# Mutations at a nanobody's interface with BolA-like protein 1

A helical tyrosine stood out at the site studied on BolA-like protein 1 from Cyanidiaceae. It lay among arginines, a leucine and aspartates, near strands and histidine-rich loops. The binder was a nanobody, numbered here sequentially along its chain.

Target sequence: MRPSSALLGSVREQIEKKLRSALEPSVLEVIDDSHRHDGHFGKPRRGETHFRVVVVSSHFEGLPLRERHRRIYQILQQELDDAVHALQLETRTPAEATTVLPSK

Starting nanobody: DVQLQESGGGLVQAGGSLRLSCAASGSTVFGYNGGWWRQAPGKEREFVARIMKDIYIKLADSVKGRFTISIDSAENTLALQMNRLKPEDTAVYYCFAYSGRDYWGQGTQVTVSS

The predicted pose of the binder on its target:
Amino acid sequence: MRPSSALLGSVREQIEKKLRSALEPSVLEVIDDSHRHDGHFGKPRRGETHFRVVVVSSHFEGLPLRERHRRIYQILQQELDDAVHALQLETRTPAEATTVLPSK
Amino acid sequence: DVQLQESGGGLVQAGGSLRLSCAASGSTVFGYNGGWWRQAPGKEREFVARIMKDIYIKLADSVKGRFTISIDSAENTLALQMNRLKPEDTAVYYCFAYSGRDYWGQGTQVTVSS
């Protein structure tokens, strides 16, 4: 009998653990935004499928935005292949985070 | 607010090709997640392809090697190139996007004759 994803830790917790390990962020927010997801998959609403992620890390220094995102997609390859359907990213260096920049 | 509109469906012989396009009005919604799903008569809607920032791409196993998904950011459109079409690809194809909420197109019919 295979364990459910809840027994292995939540998708949110898996994302958080991987990003902390790989990027050593000074700020990390992983927000499950799945309440916007309707039930078109034909199952009870038990999805952690939509995430918004904010990462502040010195590992982004010198990297353009596209490369920062590429690294995150590589770190989270398994989650993107399995459960995550939508991922919205905000990435900054510590220097960028101390400057109030509108990101919208 | 945001509206998605598919185009490019139609009737094609097996082995042929079609290119579906999905235009978004209202805002740039394909920057995070765009995709295609399909529904054949008598079956449930099924995943076909997903793309995030033209970097991450996932295709359903049944269409790998035959279908290609892409985004044209300048025109705010999502495309699905379908090659070597088979009768089992016959379905209504729906464009999908996520930007704070889910957006779905109305669907376009693809019919593949043998």
């Amino acid at each position: 009998m295979r364990p459910s994803s809840a027994l292995l830790g939540s998708v949110r917790e898996q994302i958080e653990k991987k990003l902390r390990s790989a990027l050593e962020p000074s700020v990390l927010e992983v927000i499950d935004d799945s309440h916007r997801h309707d039930g078109h998959f034909g199952k009870p609403r038990r999805g952690e499928t939509h995430f918004r992620v904010v990462v502040v890390s010195s590992h982004f220094e010198g990297l353009p935005l596209r490369e920062r995102h590429r690294r995150i997609y590589q770190i989270l390859q398994q989650e993107l292949d399995d459960a995550v359907h939508a991922l919205q990213l905000e990435t900054r260096t510590p220097a960028e985070a101390t400057t109030v920049l509108p990101s919208k | 607010d945001v509206q998605l509109q598919e185009s490019g469906g139609g009737l094609v012989q097996a082995g042929g090709s079609l290119r579906l396009s999905c235009a978004a009005s209202g805002s740039t919604v394909f920057g995070y997640n765009g995709g295609w799903w399909r529904q054949a008569p008598g079956k449930e809607r099924e995943f076909v392809a997903r793309i995030m920032k033209d970097i991450y791409i996932k295709l359903a196993d049944s269409v790998k090697g035959r279908f290609t998904i892409s985004i044209d950011s300048a025109e705010n459109t999502l495309a699905l190139q379908m090659n070597r079409l088979k009768p089992e690809d016959t379905a209504v194809y729906y464009c999908f996007a996520y930007s704070g909420r889910d957006y779905w197109g109305q669907g376009t019919q693809v019919t593949v004759s043998s």

All structures and binding changes were computed, not measured, and reflect a model's assessment of each variant's interface. Each mutant was compared with the template, the best design up to that point.

Initially, the binder's CDR2 lay along the target's helical stretch from R66 to D81. CDR1 touched target A86, and CDR3 reached target D33, H37, H50 and A86.

## I55W and Y56I

With I55W and Y56I in CDR2, the binder was predicted to bind worse. I55 had rested against target R66, R70 and Y73, while Y56 had touched Y73 and L80 and hydrogen-bonded to D81. The mutant could not be placed reliably. Tryptophan may have crowded the helix, and isoleucine lacked tyrosine's hydroxyl.

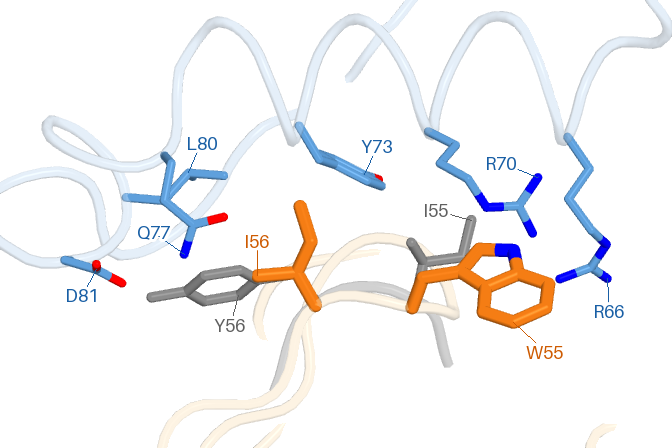
I55W and Y56I overlaid on the template's pose near target R66, R70, Y73 and D81, with old side chains gray, new ones orange and target residues blue. In every panel, a dashed line is a polar contact in that particular model; the text goes by what most predictions agree on, which may be fewer bonds.

## D54R and R101K

With D54R and R101K, the binder was expected to bind less tightly. D54 in CDR2 had formed a salt bridge with target R66, whereas R101 in CDR3 had no consistent partner. No dependable pose emerged. Setting arginine opposite arginine was a plausible cause, though it was not tested alone.

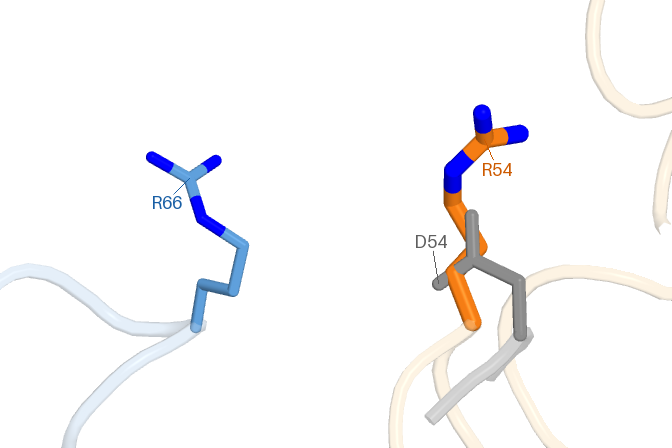
D54R beside target R66.

## M52I and K53P

M52I and K53P, both in CDR2, weakened predicted binding. M52 had nestled against target Y73, L80 and A86, and K53 had only grazed R66, H69 and Y73. Both replacements restricted flexibility, but the mutant's position was too uncertain to implicate either.

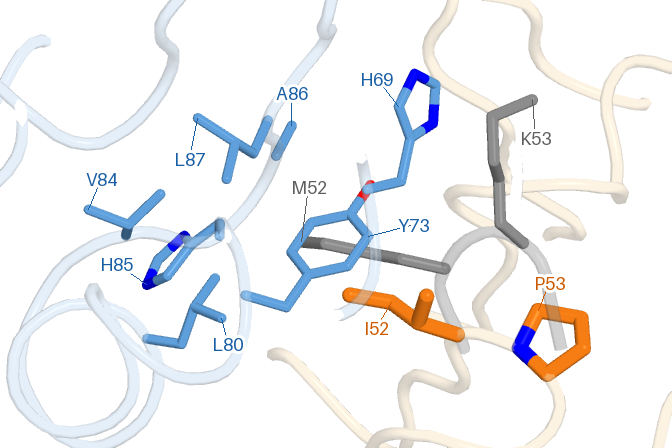
M52I and K53P near target H69, Y73, L80 and A86.

## Y56K

The Y56K mutant looked about level with the template in predicted binding and was not retained. Lysine preserved the contacts with target Y73 and L80, and replaced the hydrogen bonds to D81 with a salt bridge. Its long carbon chain and charged tip apparently substituted for the ring and hydroxyl.

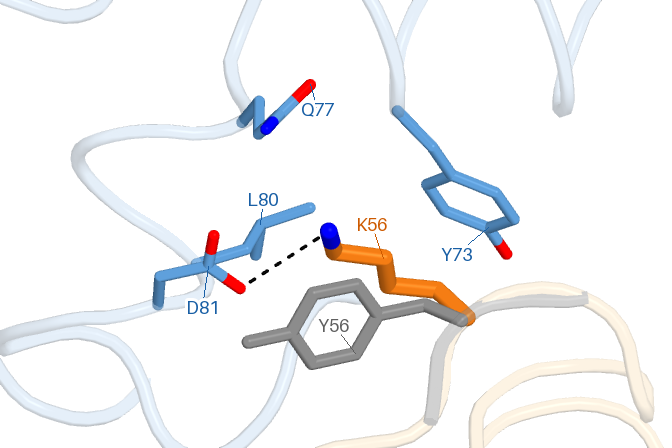
Y56K near target Y73, L80 and D81.

## Y56K and Y98L

With Y56K and Y98L in place, the model indicated poorer binding and gave no trustworthy pose. Y98 in CDR3 had hydrogen-bonded to target D33 and lain against H50 and A86. Because Y56K alone had been neutral, the loss pointed to Y98L, which removed both ring and hydroxyl.

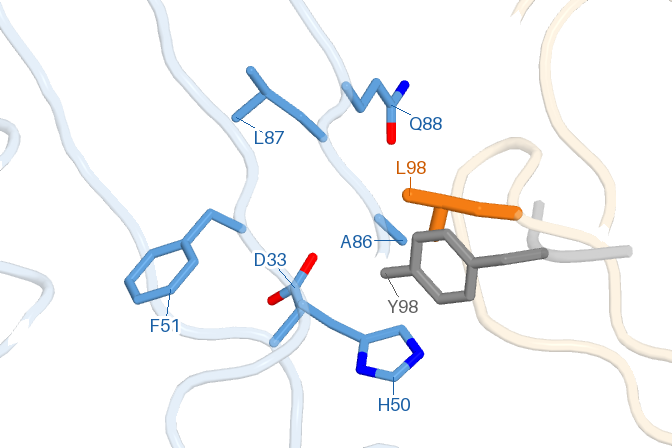
Y98L near target D33, H50 and A86.

## M52I

With M52I alone, binding was expected to be looser, and the binder's placement was uncertain. In this template, the shorter, branched isoleucine may have been unable to span target Y73, L80 and A86 as methionine had.

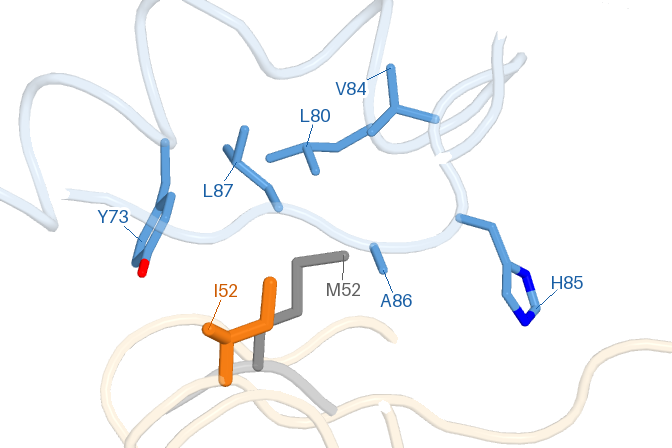
M52I near target Y73, L80 and A86.

## R50E and Y98L

R50E with Y98L reduced computed binding and left the pose unresolved. R50 in CDR2 had hydrogen-bonded to the backbone of target L80 and touched H85. Glutamate could not donate that bond and brought negative charge near target D81. Y98L was already suspect, however, so the effects could not be separated.

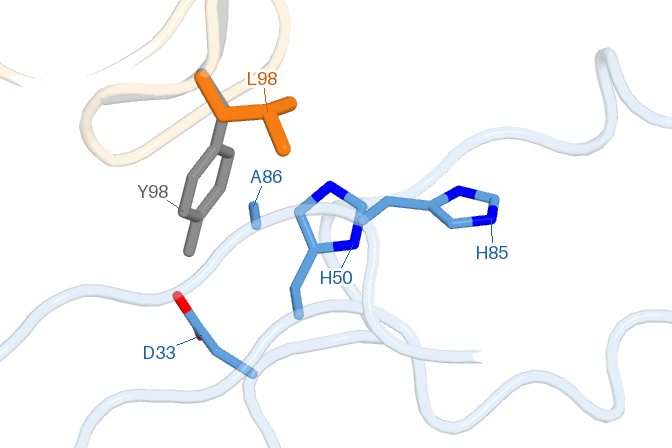
Y98L overlaid on the template's pose near target D33, H50, H85 and A86.

## I55M and D102S

The I55M/D102S mutant was a step backward in the predictions. I55 had contacted target R66, R70 and Y73. D102 in CDR3 had touched H37 and hydrogen-bonded to H50, but sat near the like-charged D38. Serine removed that potential repulsion, yet no reliable complex was obtained to show what offset any benefit.

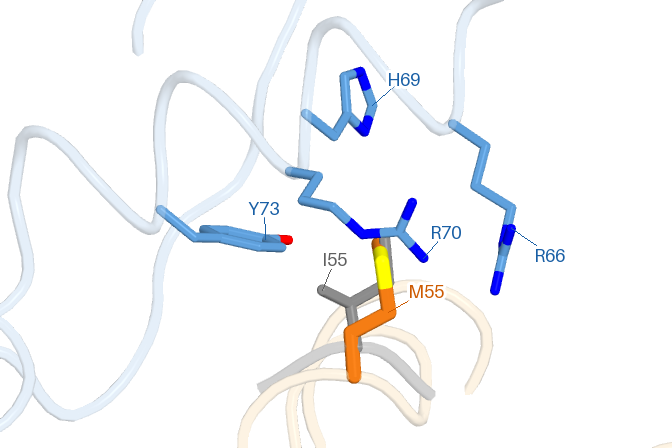
I55M near target R66, H69, R70 and Y73.

## N33R and Y56L

With N33R and Y56L in place, predicted binding was worse and the pose doubtful. N33 in CDR1 had sat against target A86, where arginine may have been too large. Leucine at 56 offered target D81 neither a hydroxyl nor a positive charge.

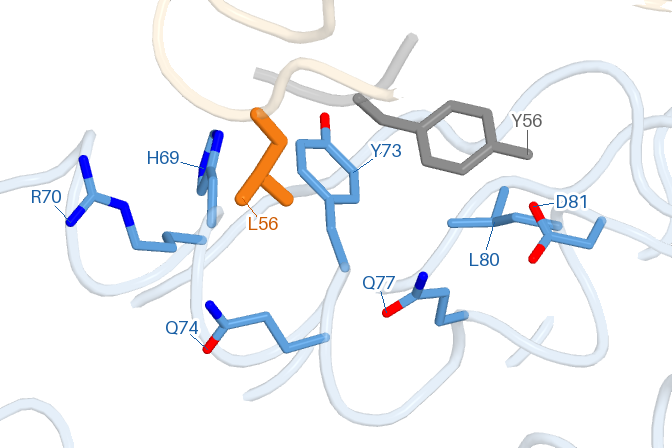
Y56L near target Y73, L80 and D81.

## Y32N and K53V

With Y32N and K53V, the binder was expected to hold less tightly, and it could not be positioned with certainty. Y32 in CDR1 had no lasting target contact, and K53 had only brushed the helix. The contacts did not explain the loss.

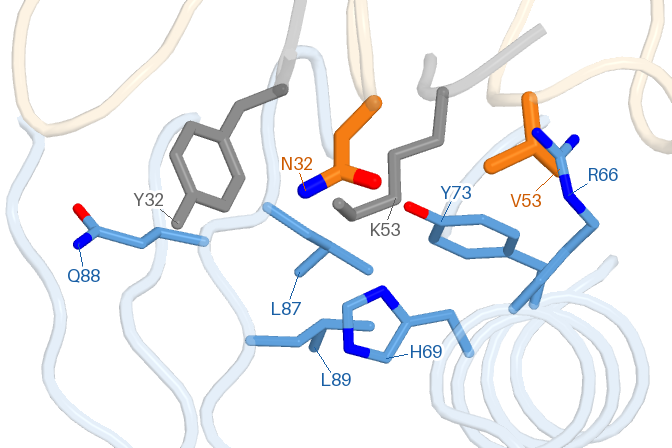
Y32N and K53V near target R66, H69, Y73 and L87.

## Y32N and N33D

Y32N with N33D weakened modelled binding, again without a settled pose. Aspartate placed a charge where N33 had met the nonpolar target A86. This may have been unfavorable, although Y32N, shared with the previous mutant, could also have been responsible.

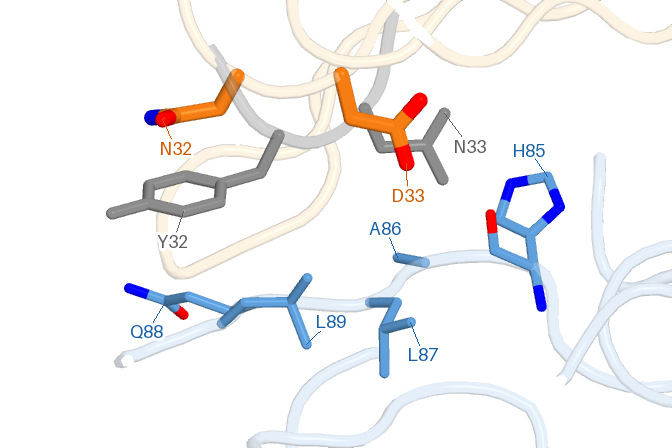
Y32N and N33D near target H85, A86 and L87.

## M52I and K58S

The M52I/K58S mutant was a large improvement in predicted binding and became the template. I52 kept only target Y73 from methionine's partners, while S58 in CDR2 hydrogen-bonded to D81, which lysine had merely touched.

The pose shifted. Framework F47 met target D81, R50 bonded to the backbone of H85, and the backbone of D54 bonded to R66. The hydrogen bonds from Y56 to target D81 and from Y98 to D33 were lost, as was W104's contact with H40. Since M52I alone had been unfavorable, the small serine probably enabled this arrangement, either by itself or jointly with isoleucine.

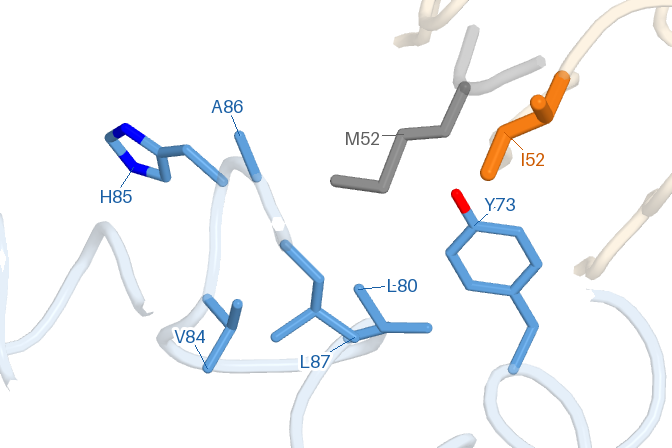
M52I near target Y73, L80, H85 and A86.

## R50K and Y56F

With R50K and Y56F in place, the binder was predicted to bind worse. R50 had bonded to the backbone of target L80, V84 and H85, but lysine missed H85. F56 retained Y73 and L80 and exchanged Q74 for Q77.

The pose moved, bringing N33 to target A86 and L87 and binder R45 to F41. Meanwhile, N33 lost its bond to H85, F47 left D81, and D54 lost its backbone bond to R66. Arginine's broad head may have bridged the target backbone better than lysine's single amine, though Y56F could have contributed.

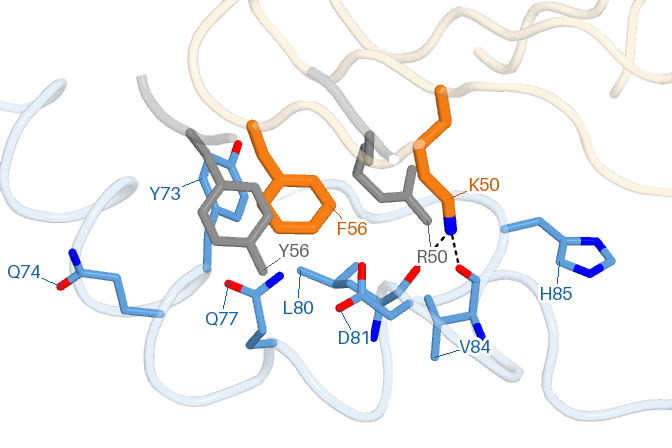
R50K and Y56F near target Y73, L80, V84 and H85.

## K53P

With K53P, the binder was expected to bind more tightly, and the mutation was carried forward. Neither lysine nor proline contacted the target steadily. Framework R45, Y94 and W104 gathered around target F41, while the links from D54 to R66, Y56 to L80 and D102 to H85 disappeared. Proline probably acted indirectly by shaping CDR2. It had fared poorly alongside M52I before K58S was present, suggesting a dependence on context.

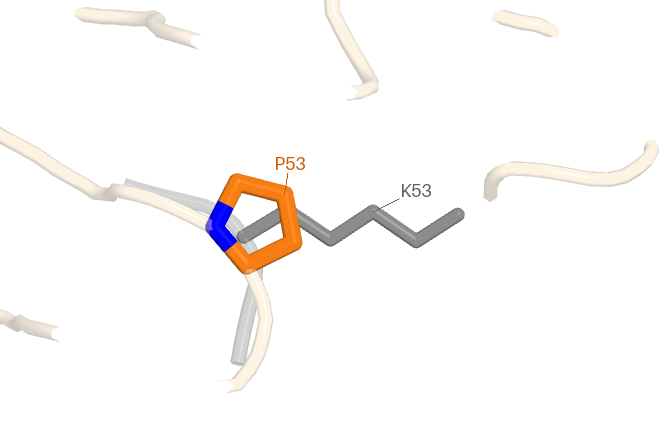
K53P, with no target residue close enough to be drawn.

## R50Y

R50Y sharply weakened predicted binding, and no credible pose remained. Arginine had lain against target L80 and bonded to the backbone of L80, V84 and H85. A rigid ring with one hydroxyl presumably could not reproduce that network. This single mutation directly supported the importance of R50.

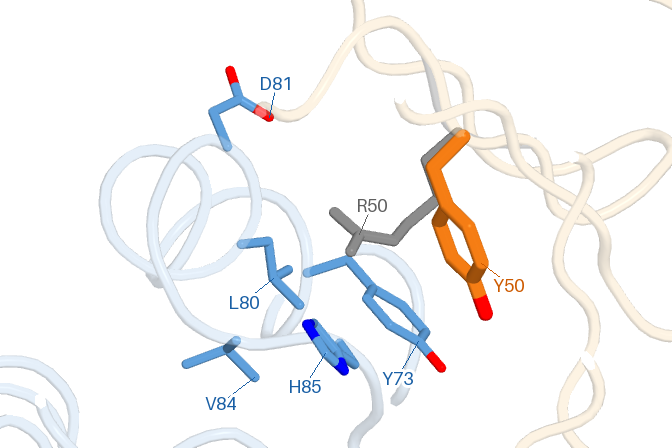
R50Y overlaid on the template's pose near target L80, D81, V84 and H85.

## D54Y and D102S

The D54Y/D102S mutant looked like a setback in computed binding. D54 had by then only skimmed target R66, and Y54 made a backbone hydrogen bond to R70. S102 kept the hydrogen bond to target H50 but leaned against H37 instead. These contacts did not clearly explain the decline, although losing negative charge near the target's arginines may have mattered.

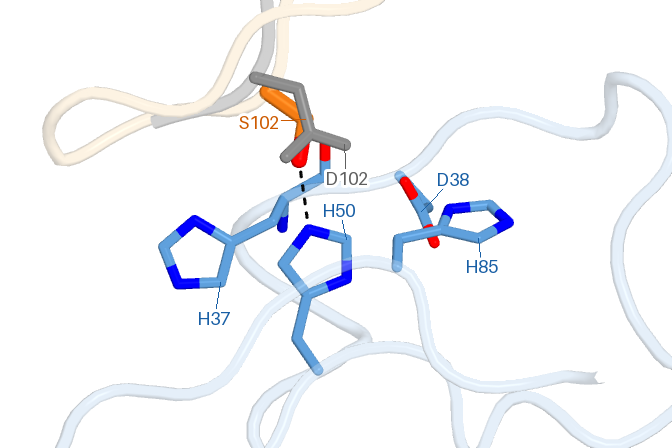
D102S near target H37, D38, H50 and H85.

## G31T and G34A

With G31T and G34A in CDR1, the binder was predicted to bind better, and both were kept. Neither position had a steady target contact before or after. Nearby Y32, however, now hydrogen-bonded to target H69 and rested against H69 and Y73, while I55 left Y73. Replacing flexible glycines may have steadied the loop and presented Y32 to the helix.

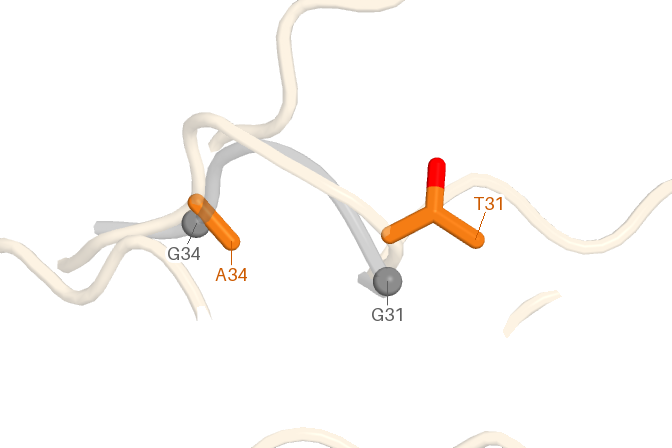
G31T and G34A, with no target residue close enough to be drawn.

## I55A and Y98N

With I55A and Y98N, the binder was expected to bind far less tightly. I55 had covered target R66, H69 and R70, whereas alanine scarcely reached the arginines. N98 kept target A86 but lost H50, and Y32 no longer lay against H69. Smaller side chains at both positions probably left the interface underfilled.

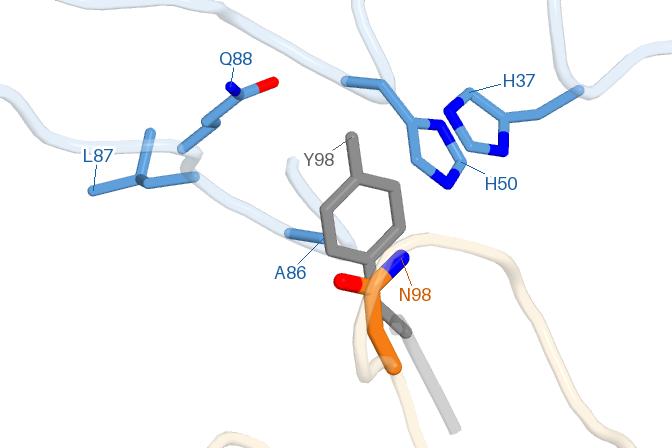
Y98N near target H37, H50 and A86.

## I52L and F96Y

I52L with F96Y strengthened predicted binding, and the pair was retained. L52 still touched target Y73, and Y96 in CDR3 still touched H85. Elsewhere, R50 gained a salt bridge with target D81, and I55 lost H69. A subtle repacking may have favored the salt bridge, but neither mutation was tested alone.

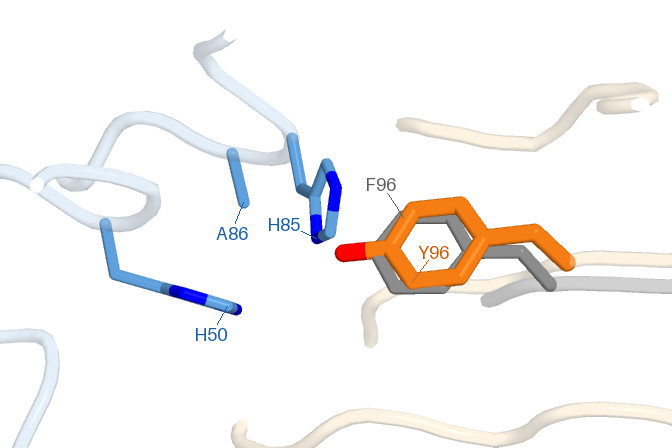
F96Y near target H50, H85 and A86.

## Resulting design and interface preferences

The best design carried G31T, G34A, M52L, K53P, K58S and F96Y relative to the start. Its interface was modelled with confidence, and its predicted binding was far better than the starting nanobody's.

Final nanobody: DVQLQESGGGLVQAGGSLRLSCAASGSTVFTYNAGWWRQAPGKEREFVARILPDIYISLADSVKGRFTISIDSAENTLALQMNRLKPEDTAVYYCYAYSGRDYWGQGTQVTVSS

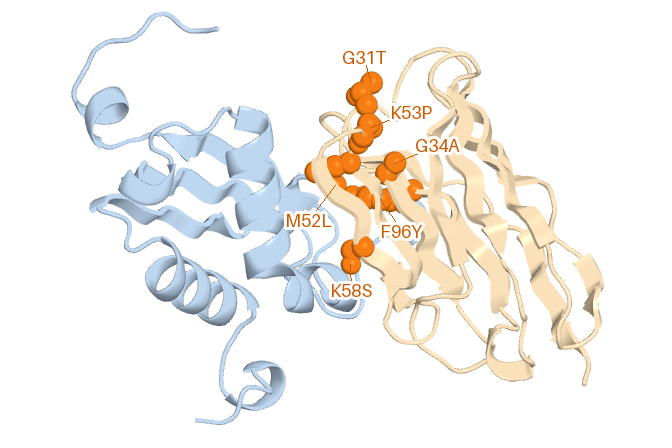
The final complex, with the target pale blue, the binder pale orange and side chains that differ from the start shown as orange spheres.

The predictions favored arginine at binder position 50, bonding to the backbone of target L80 and V84 and pairing with D81. A small hydrogen-bonding serine at 58 also suited D81, in combination with isoleucine or leucine at 52. Along the helix, binder Y32, L52 and Y56 surrounded target Y73, while I55 supplied nonpolar bulk against R66 and R70.

The target's histidines and F41 were met largely by aromatic side chains. Binder W37, Y96 and W104 contacted H85, Y98 covered H37, H50 and A86, and framework Y94 and W104 met H40 and F41. Binder N33 and D102 added hydrogen bonds to the H85 backbone and H50, respectively. Proline at 53 and the threonine and alanine pair at 31 and 34 were favored without direct contact, probably through loop shape.

The predictions argued most clearly against replacing R50. They also disfavored shrinking Y32, I55 or Y98, placing a charge at 33, and removing the aspartates at 54 and 102, although that evidence came only from paired mutations.